Mutating a nanobody against an alphaproteobacterial toxin

The target is a toxin from Alphaproteobacteria, or possibly one domain of it.

Target sequence: MAEFRLRPEADDDLASIWRWTLDRWSRNQADDYHDTLTAAMALLAEEPHRGQSAADIDEGLMRRTCNAHVIFYRLANHGIDVVRVLHAKMNWATHLKDDE

Starting nanobody, numbered sequentially along the chain: EVQLVESGGGLVQAGGSLRLFCAASGFTVSNYIVAWLRQAPGKRREWVALITRGGQPFYADSVKDRFTISRDNAKNTVSLQMNSLKPEDTAIYFCARLERHSFSLWGQGTQVTVSS

A model of the two together, with the target as the first chain:
């Protein structure tokens, strides 16, 4: 059974996105956007090769755009490990260099 | 008992339409993300469409503009309207509920066969 697992940093990213969305719009919109990201990660677990290689940042790293964010992940025996969820306009190299 | 049951599959000519239903029992369908997936013989399972708890639909590129997912909260069902069907749409169609970090509750599937 394929699943996604969140590294601690990715879990923090999702919490921050949810809080930011809540502060700006509504609880329903924050929940709906969180659902969109969660669904995208679950779908990547089912078909991990749907993303693009991000080996230019780090070997074995994959990425997939979902709305305003990019899901960074690695292939794993259980499906995928989600490394980070970063805004598309962000400097990704700064946030991914230490691979926290 | 918690379950999903698909229905509405059958044989249809290319270019035709078909509507699938996914009936949920033991839980409220609007509290979960629900998806349709399909599997053709000898192929891996692929995603088709999903609907969020808030009712927002999402589609795979291969079915976008031809398929419509919707939810009827009064009947506790999710449906998939399939238009402009092609032979490559032939598959067993499953509905599934996202639970935590995986699609862990599945129906038994309904066969869709599109003939030329």
């Amino acid at each position: 059974m394929a699943e996604f697992r969140l590294r601690p940093e990715a879990d923090d990213d999702l919490a921050s996105i949810w809080r930011w969305t809540l502060d700006r719009w509504s609880r329903n919109q924050a929940d709906d956007y969180h659902d969109t990201l969660t669904a995208a990660m679950a779908l990547l677990a089912e078909e991990p090769h749907r993303g693009q290689s991000a080996a230019d940042i780090d070997e074995g790293l994959m990425r997939r755009t979902c709305n305003a964010h990019v899901i960074f992940y690695r292939l794993a025996n259980h499906g995928i490990d989600v490394v980070r969820v970063l805004h598309a306009k962000m400097n990704w190299a700064t946030h991914l260099k230490d691979d926290e | 008992e918690v379950q999903l049951v698909e229905s509405g599959g059958g044989l249809v000519q290319a270019g035709g339409s078909l509507r699938l239903f996914c009936a949920a029992s033991g839980f409220t369908v609007s509290n979960y993300i629900v998806a349709w997936l399909r599997q053709a013989p000898g192929k891996r399972r692929e995603w088709v469409a999903l609907i969020t708890r808030g009712g927002q639909p999402f589609y795979a590129d291969s079915v976008k503009d031809r398929f419509t997912i919707s939810r009827d909260n009064a009947k506790n069902t999710v449906s998939l309207q399939m238009n402009s069907l092609k032979p490559e749409d032939t598959a067993i169609y499953f509905c599934a509920r996202l639970e935590r970090h995986s699609f862990s509750l599945w129906g038994q599937g309904t066969q869709v066969t599109v003939s030329s």

All structures here are computer models, and the effects on binding are predicted from them, not measured.

The first mutant changes the nanobody's phenylalanine 58 to histidine, serine 102 to methionine and serine 104 to isoleucine. Phe58, in CDR2, rests on target Thr36. Both CDR3 serines touch target Met1, and Ser102 also reaches target Glu3. Predicted binding is reduced. His58 adds a hydrogen bond to Thr36 and Met102 keeps the old contacts, but Ile104 only grazes Met1, so the larger side chain may fit poorly there.

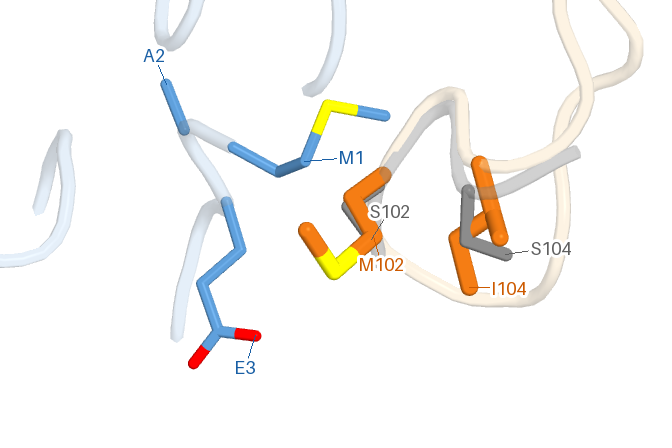
Serine 102 to methionine and serine 104 to isoleucine near target Met1 and Glu3, with old side chains gray, new ones orange and target residues blue. Here and below, any dashes link polar atoms that lie close in one sampled model; the discussion ignores those that don't recur across predictions.

Next come isoleucine 33 to phenylalanine, glycine 54 to aspartate and serine 102 to aspartate. Ile33, in CDR1, contacts target Asp35 and Ala39, Gly54 skims target Asp32 and Asp35, and Ser102 meets target Met1 and Glu3. The predicted effect is strongly negative, and the complex cannot be modelled reliably. Both new aspartates would face acidic residues, making repulsion plausible.

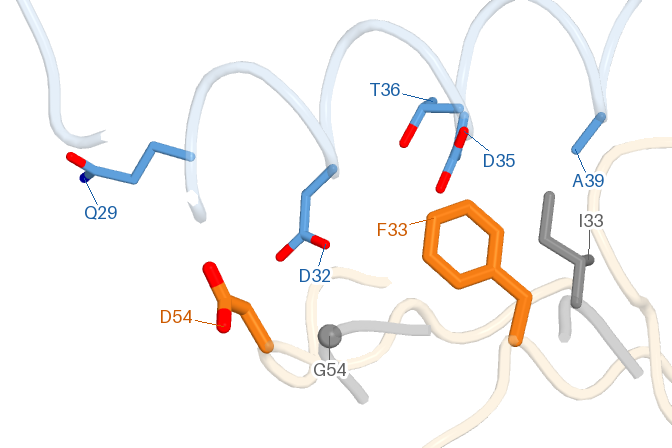
Isoleucine 33 to phenylalanine and glycine 54 to aspartate near target Asp32, Asp35 and Ala39.

Threonine 52 to asparagine replaces a CDR2 residue that hydrogen bonds to target Asp32 and leans on target Asp35. Predicted affinity decreases. Asn52 makes only glancing contacts, and neighboring Arg53 loses its backbone hydrogen bond to Asp35. The longer amide apparently cannot reproduce the hydroxyl's geometry.

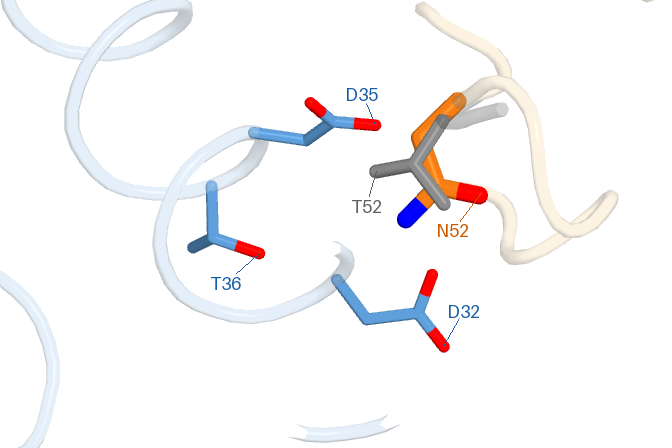
Threonine 52 to asparagine beside target Asp32, Asp35 and Thr36.

Arginine 53 to asparagine alters a residue that holds target Asp35 through a salt bridge, a backbone hydrogen bond and packing. Predicted binding is sharply reduced, with no dependable placement of the nanobody. A short, neutral amide cannot form the salt bridge, which probably matters in this setting.

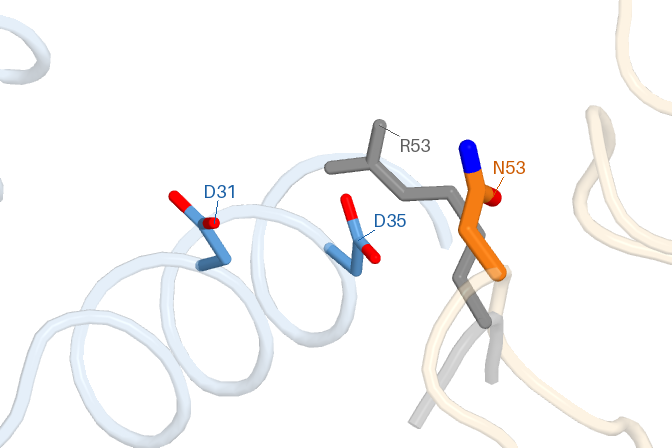
Arginine 53 to asparagine near target Asp31 and Asp35.

Another mutant pairs arginine 53 to threonine with histidine 101 to lysine. Arg53 engages target Asp35, while His101, in CDR3, lies against target Phe4 and hydrogen bonds to its backbone through both main chain and side chain. Predicted affinity falls steeply, and the binding mode is uncertain. Two anchoring side chains go at once, and either could be responsible.

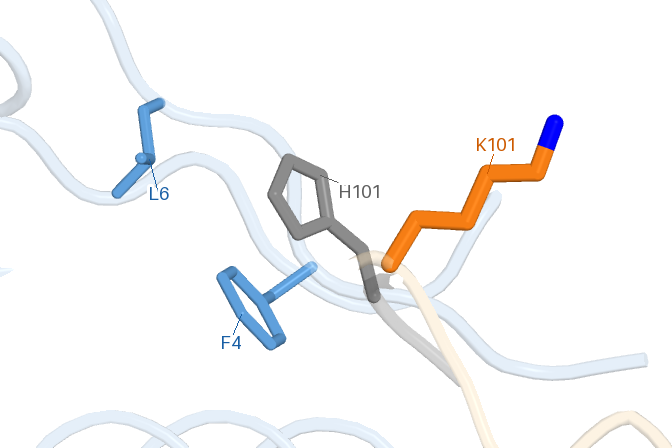
Histidine 101 to lysine near target Phe4 and Leu6, with the mutant laid onto the earlier design's pose.

Arginine 53 to glutamate comes with phenylalanine 103 to isoleucine, changing the partner of target Asp35 and a CDR3 ring that covers target Ala42 and Leu43. The predicted effect is heavily negative, without a trustworthy complex. Glutamate would probably repel Asp35, and isoleucine may cover less of the hydrophobic patch.

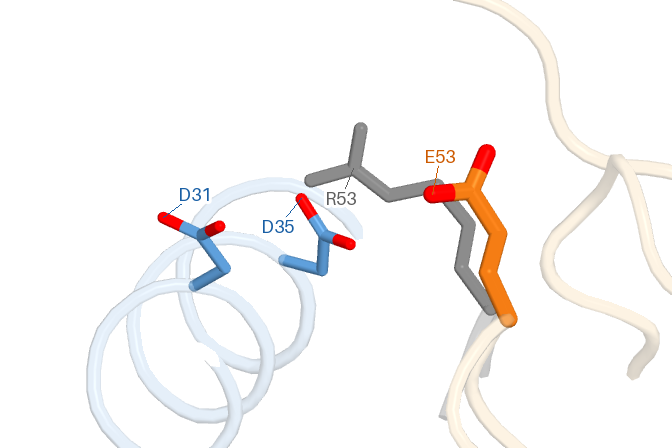
Arginine 53 to glutamate near target Asp31 and Asp35.

Arginine 100 to threonine affects a CDR3 residue that only brushes target Phe4 and Thr38. Predicted binding is reduced. Thr100 still skims Phe4, but the nanobody's Leu98 leaves Thr38 and both CDR3 serines leave target Met1. Arg100 may therefore help set the loop's shape.

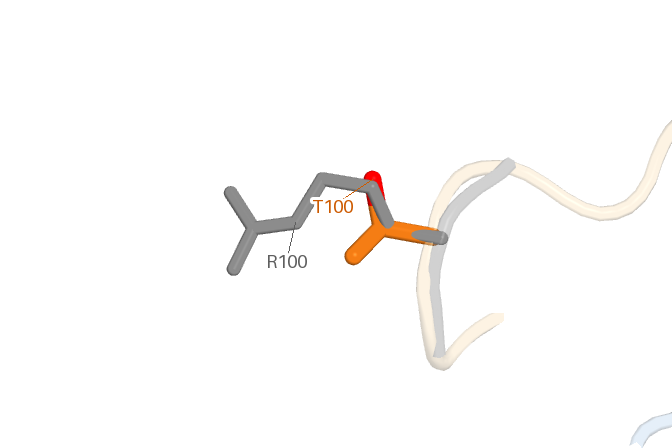
Arginine 100 to threonine, with no target residue close enough to be drawn.

Isoleucine 33 to valine trims the side chain lying on target Asp35 and Ala39. Predicted binding is essentially unchanged, and the starting sequence remains the working design. Val33 keeps Asp35, while the nanobody's Leu98 shifts onto Ala39, perhaps compensating for the missing methyl group.

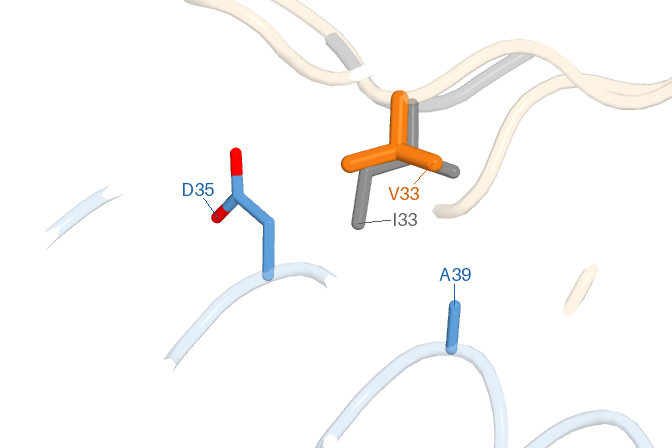
Isoleucine 33 to valine beside target Asp35 and Ala39.

Arginine 53 to tyrosine and glutamine 56 to arginine change the CDR2 residues that bridge to target Asp35 and lightly touch target Asp32. Predicted affinity decreases greatly, and the models give no reliable interface. A positive charge three residues along does not seem to substitute for Arg53, though either bulky newcomer could also crowd the helix.

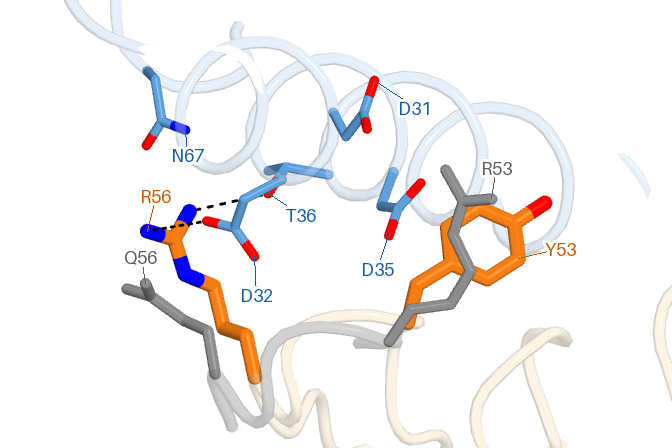
Arginine 53 to tyrosine and glutamine 56 to arginine near target Asp31, Asp32 and Asp35.

The next mutant carries threonine 52 to valine, phenylalanine 58 to leucine and leucine 98 to aspartate. Thr52 bonds to target Asp32, Phe58 touches target Thr36, and Leu98 sits on target Thr38 and Ala42. The predicted effect is strongly negative, leaving the pose in doubt. Losing a hydroxyl and pushing a charge against a largely nonpolar surface are both plausible causes.

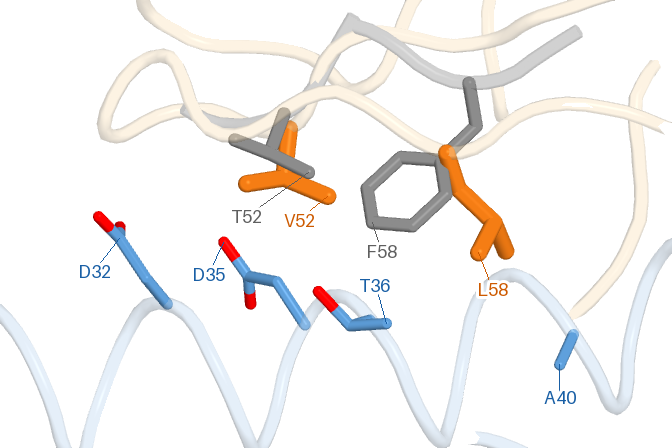
Threonine 52 to valine and phenylalanine 58 to leucine near target Asp32, Thr36 and Ala40.

Leucine 50 to alanine, arginine 53 to leucine and phenylalanine 58 to isoleucine all fall in CDR2. The original residues contact target Ala39 and Leu43, Asp35, and Thr36, respectively. Predicted binding is about the same, so the working design stays. Ala50 keeps Leu43 and Ile58 keeps Thr36, but Leu53 hardly reaches Asp35. In the framework, Leu37 now touches target Glu46 and Trp47 gains a backbone hydrogen bond to target Glu47. These may offset the lost salt bridge, which is evidently dispensable in this combination.

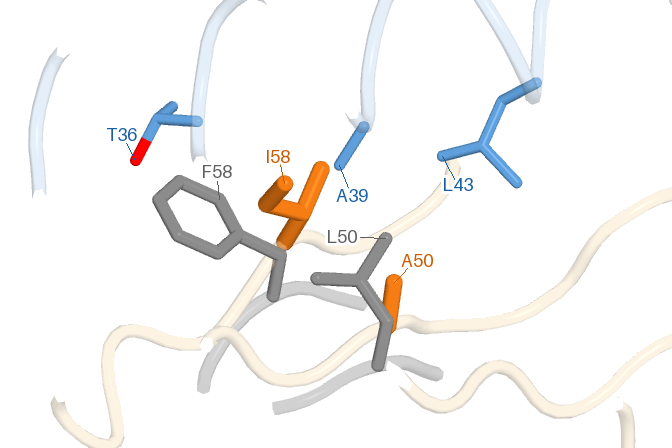
Phenylalanine 58 to isoleucine and leucine 50 to alanine beside target Thr36, Ala39 and Leu43.

Arginine 53 to threonine and histidine 101 to lysine return, joined by serine 102 to glycine. The original side chains meet target Asp35, Phe4, and Met1 and Glu3, respectively. Predicted binding is again greatly reduced, with no credible pose. Whatever flexibility glycine adds does not rescue the pair.

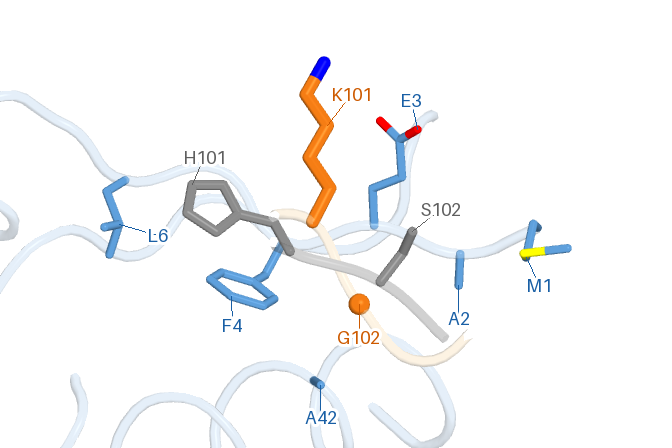
Histidine 101 to lysine and serine 102 to glycine near target Met1, Glu3 and Phe4.

Phenylalanine 58 to leucine is now made alone, at the contact with target Thr36. Predicted affinity increases, and this becomes the working design. Leu58 still rests on Thr36, and the nanobody's Leu98 loses target Thr38, so the contacts do not explain the gain. A smaller aliphatic side chain may simply fit the helix more comfortably.

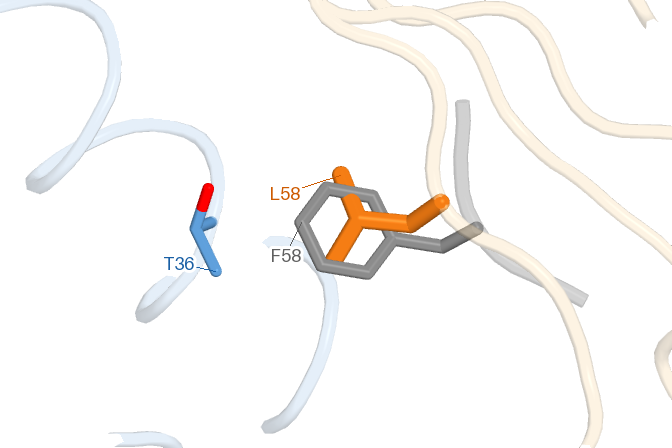
Phenylalanine 58 to leucine beside target Thr36.

On that background come glutamine 56 to serine and serine 104 to aspartate. Gln56 here lies against target Asp32, and Ser104 against target Met1. The predicted effect is positive, and both are carried forward. Ser56 forms a hydrogen bond to Asp32, while Asp104 keeps the Met1 contact. A second hydroxyl on that carboxylate is an attractive explanation, but neither mutation is tested alone.

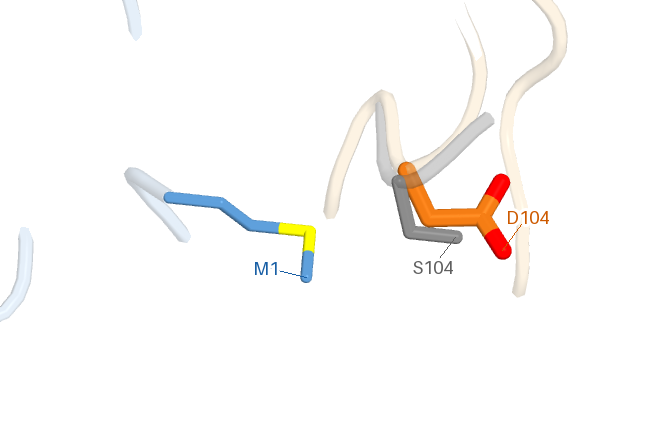
Serine 104 to aspartate beside target Met1.

Arginine 53 to serine, histidine 101 to methionine and serine 102 to arginine revisit the contacts with target Asp35, Phe4, and Met1 and Glu3. Predicted affinity drops sharply. Ser53 hydrogen bonds to Asp35 but offers no charge. Met101 keeps the main-chain bond to Phe4 and reaches target Leu6, yet lacks histidine's side-chain bond, and Arg102 forms no salt bridge with Glu3. The added packing seems a poor trade for the polar interactions.

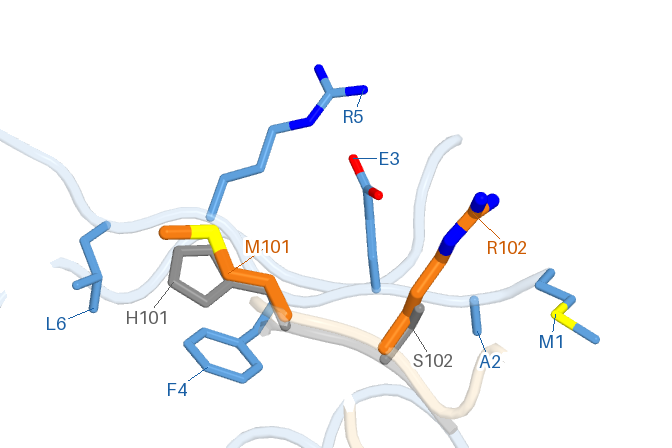
Histidine 101 to methionine and serine 102 to arginine near target Met1, Glu3, Phe4 and Leu6.

Valine 29 to leucine, isoleucine 33 to alanine and proline 57 to threonine follow. Only Ile33 has steady contacts, with target Asp35 and Ala39. Predicted binding is improved, and all three enter the working design. None of the new residues consistently touches the toxin. Instead, the nanobody's Trp47 gains packing and a backbone hydrogen bond with target Glu47, Leu50 reaches Ala39, and Arg53 gives up its backbone bond to Asp35. Together, the mutations may let the nanobody settle differently along the helix.

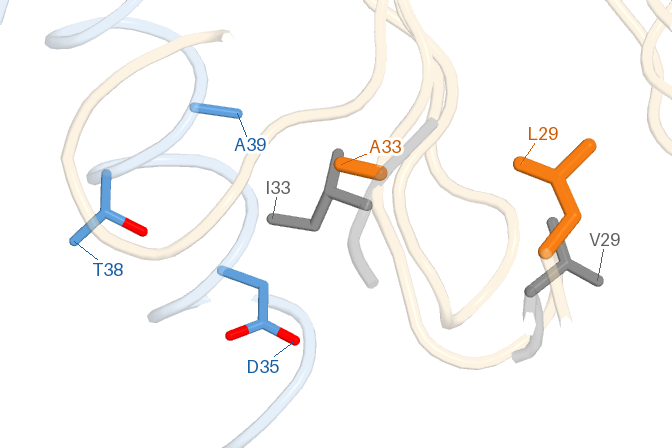
Isoleucine 33 to alanine and valine 29 to leucine, with target Asp35, Thr38 and Ala39.

Threonine 52 to proline changes a residue that now bonds to target Asp32 and touches target Thr36. The predicted effect is strongly negative. Pro52 lies against target Asp35 and Thr36 but cannot donate a hydrogen bond. As with asparagine, the missing bond to Asp32 is a likely cause, and proline may also distort the loop.

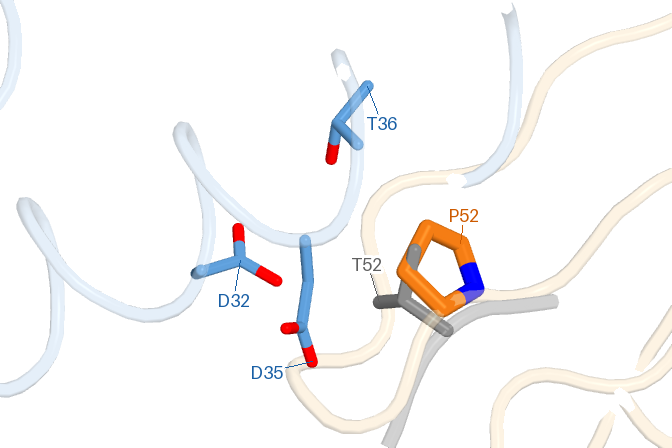
Threonine 52 to proline beside target Asp32, Asp35 and Thr36.

Serine 56 to glycine and leucine 58 to tyrosine replace the other hydroxyl on target Asp32 and the side chain spanning target Thr36 and Ala40. Predicted binding is greatly reduced. Gly56 scarcely meets Asp32, Tyr58 keeps only Thr36, and the nanobody's Trp47 lets go of target Glu47. Both the lost hydrogen bond and the larger ring could contribute.

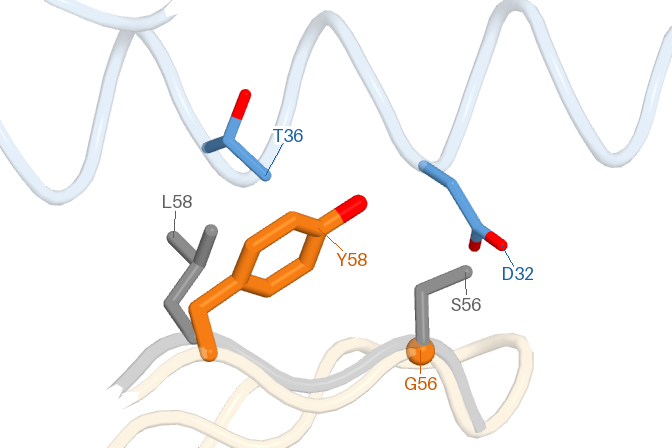
Leucine 58 to tyrosine and serine 56 to glycine near target Asp32 and Thr36, with the old binder laid onto the new pose.

Glycine 54 to tyrosine, leucine 58 to tyrosine and phenylalanine 103 to valine are made together. Gly54 skims target Asp32, Leu58 spans target Thr36 and Ala40, and Phe103 covers target Ala42, Leu43 and Glu46. Predicted affinity decreases steeply. Tyr54 touches target Asp31 and Asp32, and Tyr58 hydrogen bonds to target Thr36 and Asn67, but Val103 retains only Glu46. The new contacts probably cannot repay the lost hydrophobic packing.

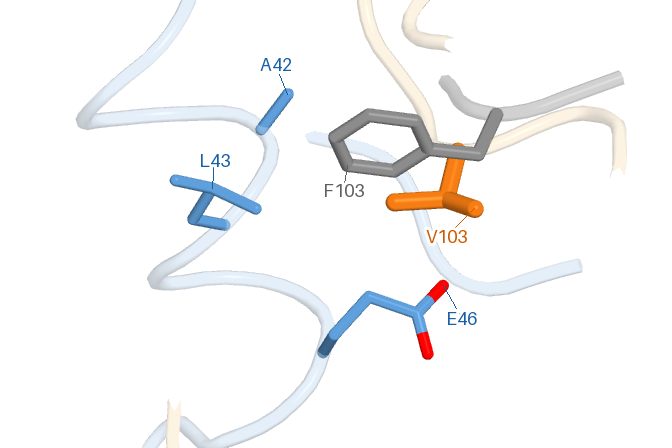
Phenylalanine 103 to valine beside target Ala42, Leu43 and Glu46.

The best design overall is the working design, with Leu29, Ala33, Ser56, Thr57, Leu58 and Asp104. Its interface is modelled confidently, and its predicted binding is much improved over the start.

Final sequence: EVQLVESGGGLVQAGGSLRLFCAASGFTLSNYAVAWLRQAPGKRREWVALITRGGSTLYADSVKDRFTISRDNAKNTVSLQMNSLKPEDTAIYFCARLERHSFDLWGQGTQVTVSS

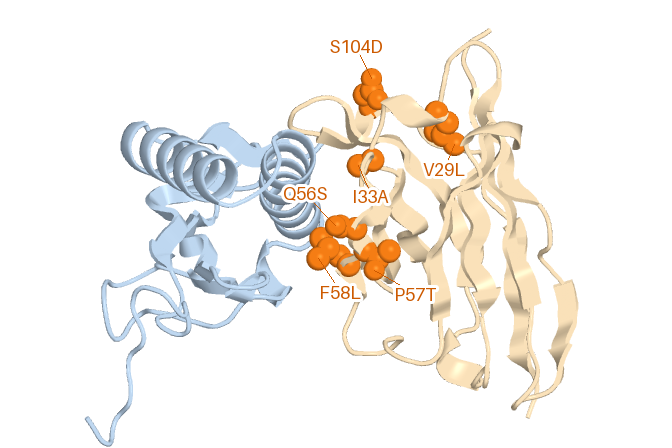
The final complex, with the target pale blue, the nanobody pale orange and side chains that differ from the start as orange spheres.

The predictions favor a binder that follows the chemistry along the toxin's helix. At the acidic end, target Asp32 suits small hydroxyl donors at nanobody positions 52 and 56, and target Asp35 suits arginine at 53, whose replacement is tolerated in only one combination. The middle, from target Thr36 to Leu43, takes hydrophobic side chains: leucines at 50, 58 and 98, tryptophan at 47 and phenylalanine at 103, while position 33 can be small. At the far end, framework Arg45 pairs with target Glu46 and Trp47 engages target Glu47. Along the toxin's N-terminus, the models favor His101 bonding to the backbone of target Phe4, short polar residues at 102 and 104, and Arg100 retained nearby.

The predictions argue against losing the hydrogen bonds to Asp32 and favor leucine over a ring at 58. Less certainly, since these mutations only appear in combination, they discourage acids facing the target's aspartates, charge in the hydrophobic middle, and replacing His101 or Phe103.